Designing a minibinder against a Planctomycetota nucleotidyl transferase domain

How can a small helical protein cover a surface where oily side chains lie close to charged ones? It has to bury the first kind without leaving the second stripped of water and partners. That was the problem posed by this site on a polymerase nucleotidyl transferase domain-containing protein from Planctomycetota. Nothing was measured at the bench: all structures and all effects on binding are a model's predictions.

Target sequence: MGFDEVRQRILDNRQTIRQYGVKKIGFFGSVVRGQQRKDSDVDLLVFFDEGKLSFRSYMDLNFYLEDLLHVKVDLLTPEQISPYIMPYIQKEIRYENL

Starting binder, 70 residues in three helices: DEEFERYLKKFVRYVKKLLKRIRKFIPDKDDLEEAYEELVEYLKNFAEEFDGEHSDALIEAVEEAEEEAQ

Structure prediction before any mutation:
């Protein structure tokens, strides 16, 4: 599944994703670079509204997105891991506001 | 509890993958150790959202993943 298709499925379902408390999504990794294989994970940086990030909301969102996209999804959040990964994705990450 | 077993399984994969990525991005050994400690503490605090037995299972999963990453 290519980037345009991943992006479009997320945008088509933005209302549902917003209900999880997500305000913005960053796409990065092999799918953005056009290097995805058939079984490649989709890498997403997910921005929650203040007070909306919890273990349940994170896990439930991950399961929802895997069902939506029919591939494994790696959700990262900026609160804890962006400093460790951001230098490597800054130039390729593509944002969509929901 | 079937719902919790789904969460546990996903969480284990998430933790293992995250620790592996940090190791890839941080070449200095002392910085990597500090990053592991900070991330493990965050993940344990994240898991404390659940009650008793469930929180313990998630915390144990983080500790096992950390040992495997060493």
């Amino acid at each position: 599944m290519g980037f345009d298709e991943v992006r479009q499925r997320i945008l088509d379902n933005r209302q549902t994703i917003r209900q999880y408390g997500v305000k913005k999504i960053g796409f990065f990794g092999s799918v953005v670079r056009g290097q995805q294989r058939k079984d490649s994970d989709v890498d997403l940086l997910v921005f929650f509204d203040e007070g909306k990030l919890s273990f349940r909301s994170y896990m439930d969102l991950n399961f929802y997105l895997e069902d939506l996209l029919h591939v494994k999804v790696d959700l990262l959040t900026p609160e804890q891991i962006s400093p460790y990964i951001m230098p490597y994705i800054q130039k390729e990450i593509r944002y969509e506001n929901l | 509890d079937e719902e919790f077993e789904r969460y546990l399984k996903k969480f284990v994969r998430y933790v293992k993958k995250l620790l592996k990525r940090i190791r890839k991005f941080i070449p200095d050994k002392d910085d990597l150790e500090e990053a592991y400690e900070e991330l493990v503490e965050y993940l344990k605090n994240f898991a404390e959202e659940f009650d008793g037995e469930h929180s313990d299972a998630l915390i144990e999963a983080v500790e096992e993943a950390e040992e495997e990453a060493q």

A script chose the mutations, and each design was made from, and compared with, the best design so far.

1. The first design put tyrosine in place of binder Glu49, which hydrogen-bonded to the backbone of target Phe55, and tryptophan in place of loop residue Phe50, which lay against target Phe55 and Arg56. Computed binding went down, and the starting binder stayed. The model could not place the variant reliably, so crowding by the larger rings is only a guess.

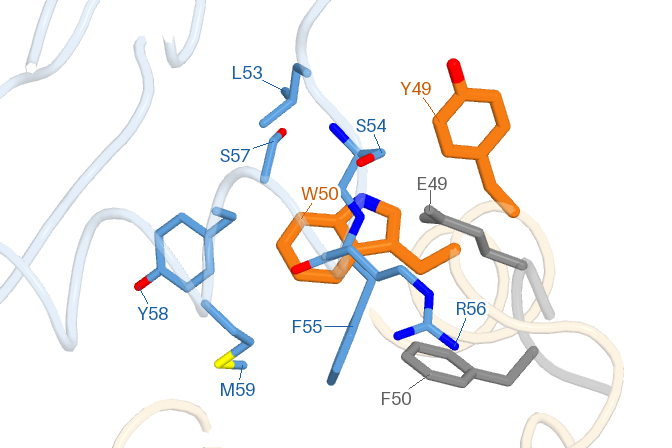
Tyr49 and Trp50 near target Phe55 and Arg56, with the variant laid onto the earlier pose; old side chains are gray, new ones orange and target residues blue. Dashes in these pictures mark polar contacts in a single prediction; some don't hold up in repeat predictions, and the text doesn't count them.

2. Leucine replaced binder Tyr14, which touched target Tyr58; serine replaced Ala35, beside target Tyr84; and leucine replaced Phe46, which covered target Leu53, Ser54, Phe55 and Tyr58. Computed binding was essentially unchanged, and the mutations were not kept. Leu14 still met Tyr58, Ser35 hydrogen-bonded to target Ser82, and Leu46 reached only Phe55. Gains and losses may have cancelled.

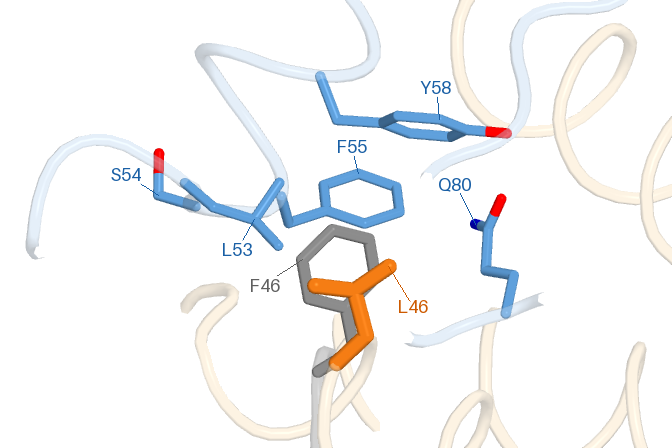
Leucine in place of Phe46, with target Leu53, Ser54, Phe55 and Tyr58.

3. Histidine was tried in place of Phe11, which rested on target Phe55 and Met59 from the binder's first helix. The calculation disfavored it, and it was dropped. No dependable binding geometry emerged, but a smaller, polar ring probably suits these nonpolar neighbors poorly.

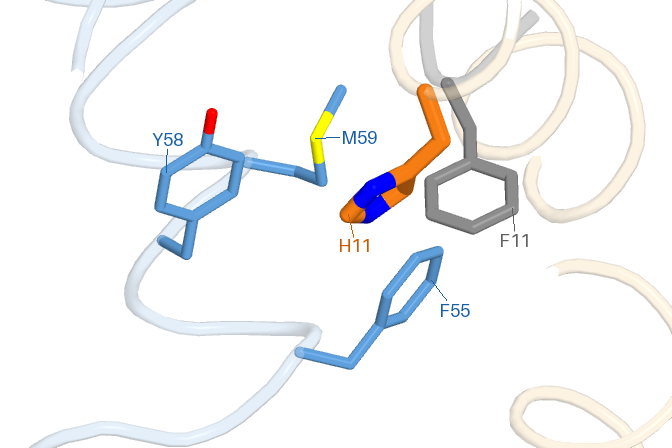
Histidine in place of Phe11, with target Phe55, Tyr58 and Met59.

4. Next came glutamine in place of binder Glu38, a hydrogen-bond partner of target Tyr84; arginine in place of Asn45, which had no lasting contact; and glutamate in place of Phe50, next to target Phe55 and Arg56. The modelled interface improved, making this the best design so far. Glu50 formed a salt bridge with Arg56, Gln38 only grazed target Ser82 and Pro83, and Arg45 remained free. Elsewhere, binder Phe4 reached Phe55. The charge pair is a plausible contributor, though no mutation was tested alone.

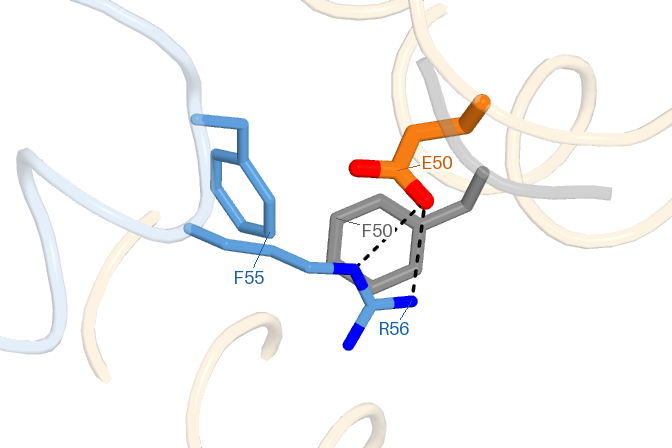
Glutamate in place of Phe50, with target Phe55 and Arg56.

5. Leucine took the place of binder Phe11, over target Phe55 and Met59, and alanine that of Phe25, which leaned on target Tyr88 and hydrogen-bonded to it through the backbone. Computed binding fell, and neither was retained. The complex was too uncertain to interpret, although shrinking nonpolar side chains at both ends of the contact surface could have loosened it.

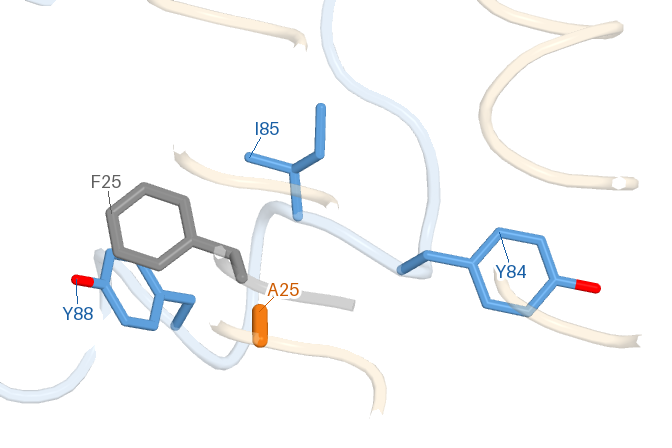
Alanine in place of Phe25, with target Tyr84, Ile85 and Tyr88.

6. This design had leucine in place of both binder Phe25, against target Tyr88, and Ala35, which faced target Tyr84 from the second helix. The pair was disfavored and set aside. Without a trustworthy predicted arrangement, the loss could not be assigned to either mutation.

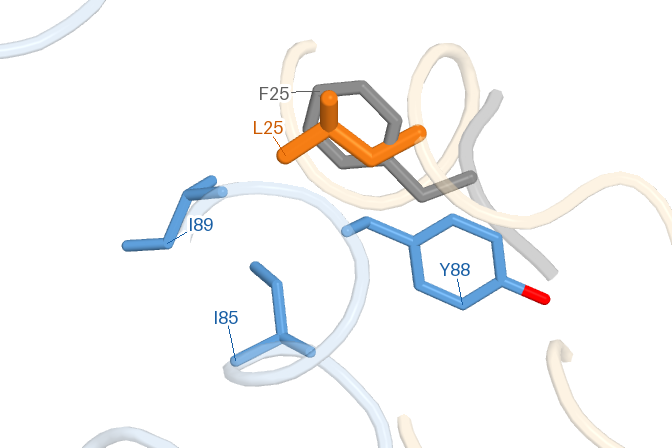
Leucine in place of Phe25, with target Ile85, Tyr88 and Ile89.

7. Leucine in place of binder Tyr14 and serine in place of Ala35 returned, this time leaving Phe46 alone. Tyr14 now had hydrogen bonds to target Tyr58, Gln80 and the Leu75 backbone, while Ala35 touched target Tyr84. Computed binding went up, and this became the best design so far. Leu14 nestled against target Tyr58 and Met59, Ser35 hydrogen-bonded to target Ser82, and binder Phe11 gained Tyr58. Closer nonpolar packing and the serine's bond may have outweighed the tyrosine's lost ones.

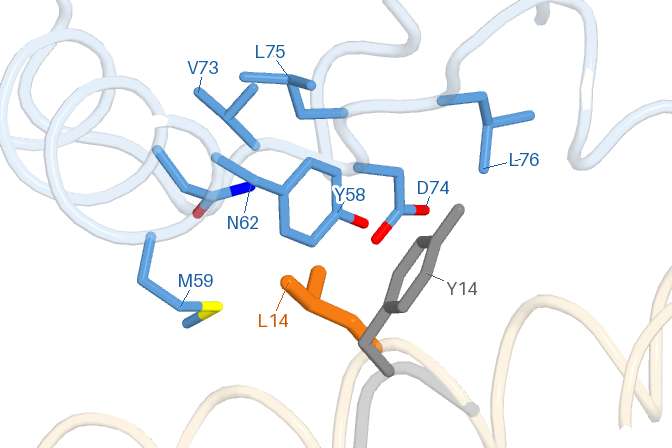
Leucine in place of Tyr14, with target Tyr58, Met59 and Leu75.

8. Glycine replaced binder Arg6, which lay along target Phe63, and aspartate replaced Tyr7, which spanned target Phe55, Arg56, Met59 and Phe63 and hydrogen-bonded to Asp60. The modelled interface deteriorated sharply, so the design was discarded. Gly6 made no lasting contact. Asp7 kept Phe55 and paired with Arg56, but binder Glu50 lost its own bridge to that arginine. The likely costs were uncovering Met59 and Phe63 and putting flexible glycine in a helix.

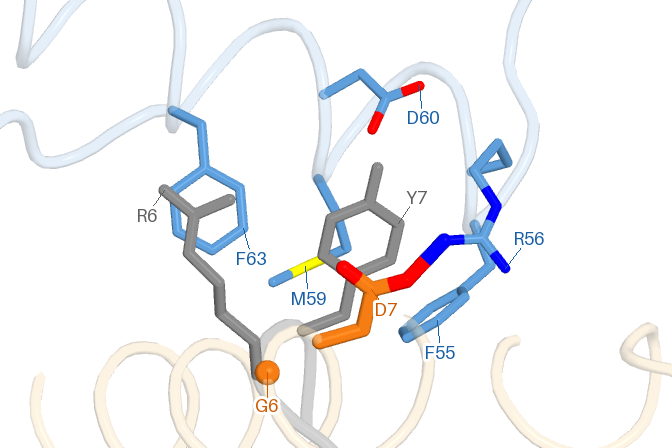
Gly6 and Asp7 in place of arginine and tyrosine, with target Phe55, Arg56, Met59, Asp60 and Phe63.

9. Lysine went in place of binder Arg13, near the similarly charged target Lys72, and asparagine in place of Glu49, which touched target Ser54. Computed binding declined, and both were rejected. Neither new residue held on to the target, and the bridge from binder Glu50 to target Arg56 vanished. Any relief of repulsion apparently failed to cover these losses.

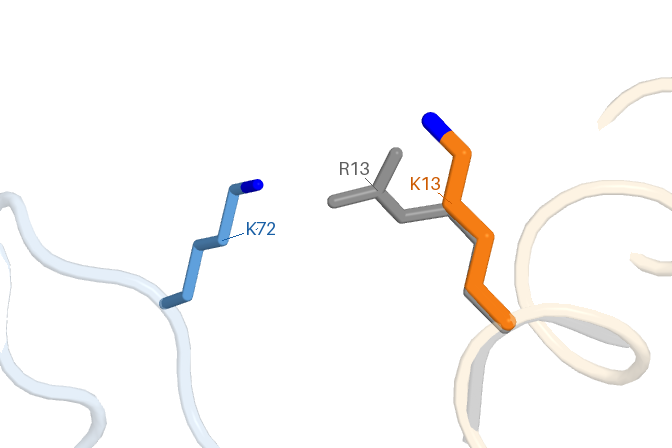
Lysine in place of Arg13, with target Lys72.

10. The only mutation here was glutamine in place of Phe4, which met target Phe55 from the start of the binder's first helix. It was strongly disfavored and was not kept. Gln4 did not engage the target, while binder Arg6 lost target Phe63 and Tyr7 lost Phe55. The phenylalanine may therefore help position this whole end of the helix.

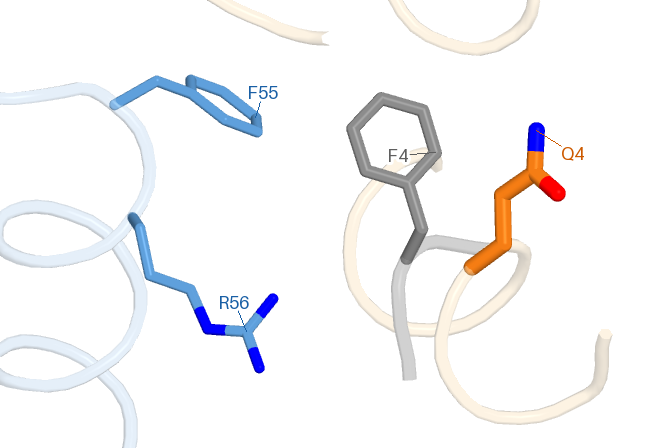
Glutamine in place of Phe4, with target Phe55 and Arg56.

11. Tyrosine replaced binder loop residue Ile26 and tryptophan replaced Asp31; both had touched target Tyr84, the aspartate with a hydrogen bond. Valine also replaced Phe46, over target Leu53, Ser54 and Phe55. Computed binding dropped steeply, leaving the best design so far unchanged. Tyr26 bonded to the target's Gln80 backbone, Trp31 lay against Tyr84, and Val46 retained only Phe55. Distant binder residues Phe4 and Tyr7 lost Phe55, suggesting that the binder had shifted.

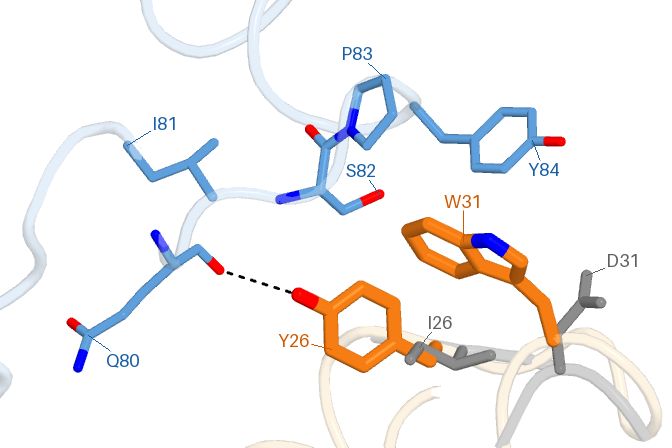
Tyr26 and Trp31 in place of isoleucine and aspartate, with target Gln80, Ser82 and Tyr84 and the old binder laid onto the new pose.

12. Tryptophan was tested alone in place of binder Phe46, which sat against target Leu53, Ser54 and Phe55. The modelled interface deteriorated, and phenylalanine stayed. Trp46 kept those partners and added target Tyr58, but binder Phe11 lost Tyr58 and Met59, and Phe4 lost Phe55. The larger ring seems to have gained contact at its neighbors' expense.

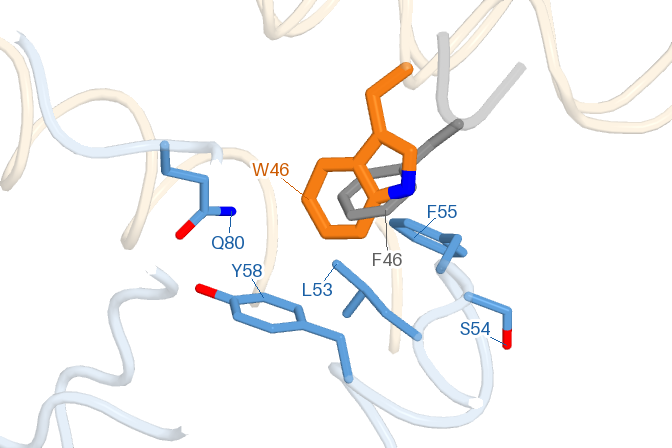
Tryptophan in place of Phe46, with target Leu53, Ser54, Phe55 and Tyr58.

13. Tyrosine took the place of binder Leu43, beside target Gln80, and arginine that of Leu58, which reached target Phe55 from the third helix. The calculation disfavored this design, and it went no further. Tyr43 added a hydrogen bond to Gln80 and Arg58 still touched Phe55, yet binder Phe4 lost Phe55 and Phe11 lost target Tyr58. Replacing the leucines may have disturbed how the binder's helices fit together.

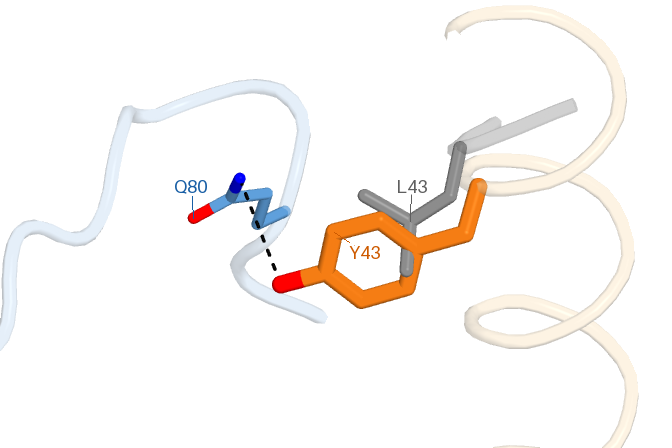
Tyrosine in place of Leu43, with target Gln80.

14. Isoleucine was placed at binder Tyr7 and Phe11, whose rings together covered target Phe55, Arg56, Tyr58, Met59 and Phe63. Computed binding went down by a wide margin, and the design was abandoned. Its docking was uncertain, but short, branched side chains probably could not reproduce the broad aromatic surface, and isoleucine cannot form the tyrosine's hydrogen bond to target Asp60.

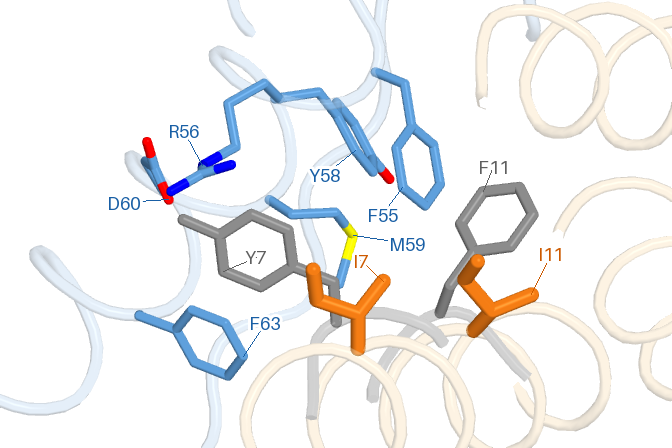
Isoleucine in place of Tyr7 and Phe11, with target Phe55, Tyr58, Met59, Asp60 and Phe63.

15. Glutamate replaced binder Asp31, hydrogen-bonded to target Tyr84, and alanine replaced Tyr42, which bonded to target Thr77 and touched Glu79 and Gln80. The calculation favored the pair, giving a new best design so far. Both hydrogen bonds disappeared, but Glu31 still met Tyr84, and Ala42 still met Glu79 and Gln80. Binder Glu34 gained Tyr84 and Ser35 gained target Ile85, perhaps because less bulk let the second helix settle closer.

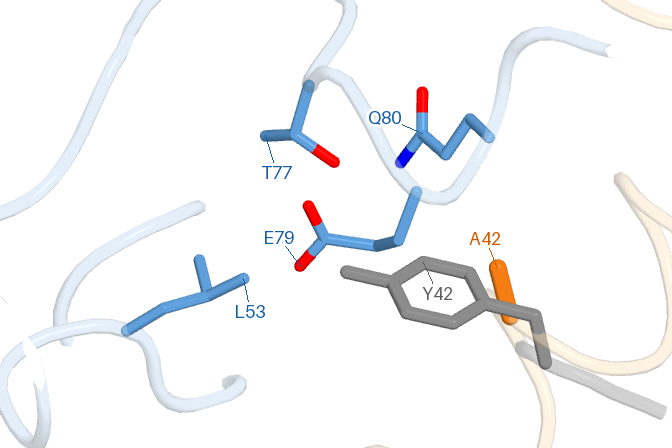
Alanine in place of Tyr42, with target Thr77, Glu79 and Gln80.

16. Methionine went in place of binder Phe11, then in contact with target Phe55, Tyr58 and Met59. A large fall in computed binding followed, and phenylalanine was retained. Met11 reached only Phe55, and binder Leu14 lost Met59. Together with the histidine, leucine and isoleucine designs, this suggests that the position needs a ring that is both flat and nonpolar.

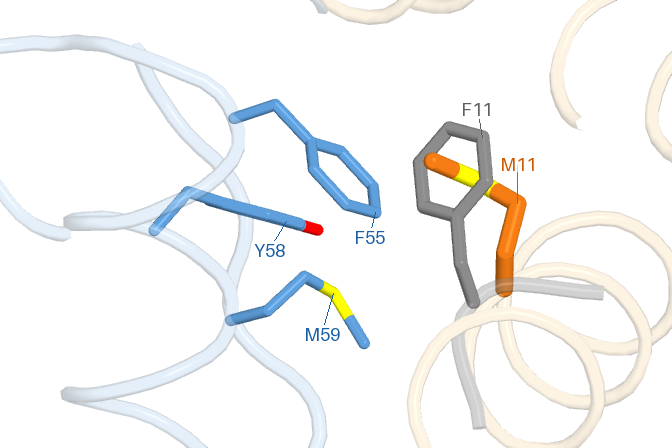
Methionine in place of Phe11, with target Phe55, Tyr58 and Met59.

17. Aspartate replaced binder Leu18, against target Leu76, and leucine replaced Phe46, against target Leu53, Ser54, Phe55 and Tyr58. Computed binding rose, and both mutations were carried forward. Leu46 kept all those partners, unlike in design 2. Asp18 still touched Leu76 but sat near the like charge of target Asp74, so the local contacts hardly explain the gain. Salt bridges from binder Glu3 to target Arg56 and from binder Arg13 to target Asp41 appeared and may have helped.

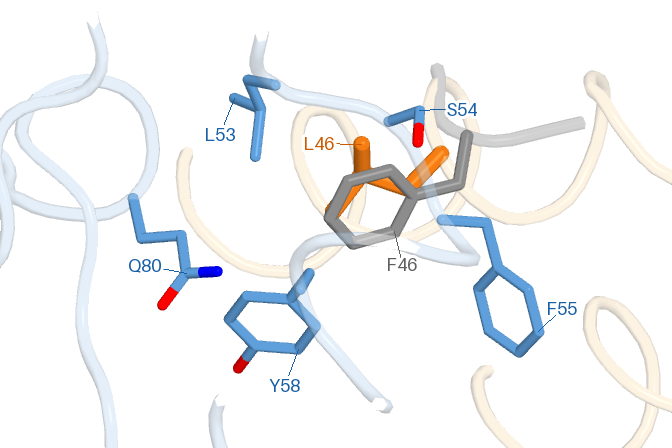
Leucine in place of Phe46, with target Leu53, Ser54, Phe55 and Tyr58.

18. Leucine alone was put in place of binder Phe25, which touched target Ile85 and Tyr88 and made a backbone hydrogen bond to the latter. The modelled interface improved, and the mutation was kept. Leu25 made the same contacts, which leaves the gain unexplained. The setback in design 6 may thus have come from Leu35 or from the different background.

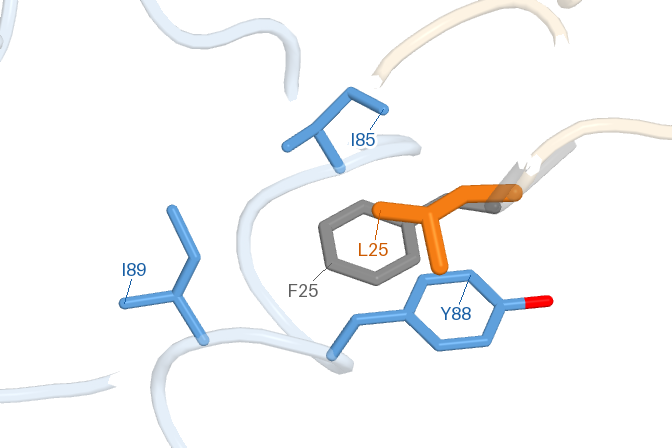
Leucine in place of Phe25, with target Ile85, Tyr88 and Ile89.

Design 18 was the best overall, with a confidently modelled interface and computed binding far above that of the start. It combined the mutations of designs 4, 7, 15, 17 and 18.

Final binder: DEEFERYLKKFVRLVKKDLKRIRKLIPDKDELEESYEQLVEALKRLAEEEDGEHSDALIEAVEEAEEEAQ

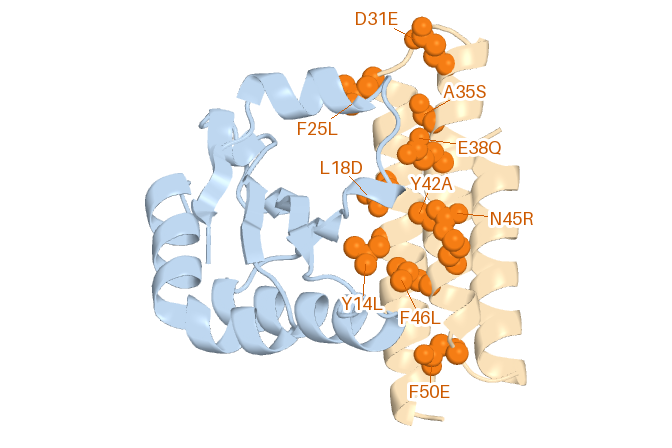
The final complex, with the target pale blue, the binder pale orange and side chains that differ from the start as orange spheres.

On this target, the predictions favor covering the patch of Phe55, Tyr58, Met59 and Phe63 with aromatic rings at binder positions 7 and 11, supported by leucines at 14, 46 and 58. They also favor keeping binder Phe4, although its direct contact was absent from the final model. At the target's Tyr84, Ile85 and Tyr88, the preferred binder offered nonpolar Ile22, Leu25 and Ile26. Its second helix was small at positions 35 and 42, with serine bonding to target Ser82 and alanine facing target Glu79 and Gln80.

Around these patches, the favored design matched charges: binder Glu3 and Glu50 with target Arg56, binder Lys10 with target Glu66, and binder Lys17 and Arg21 with the target's acidic cluster of Asp41, Asp43 and Asp74. Many of these positions were never varied, and others changed only in combination, so their individual worth is uncertain.

The predictions argue against replacing binder Phe11, introducing glutamine at position 4 or tryptophan at 46, and stripping bulk from positions 6 and 7 together. Extra bulk or a new hydrogen bond was no guarantee of better computed binding, particularly when established contacts around target Phe55 were lost.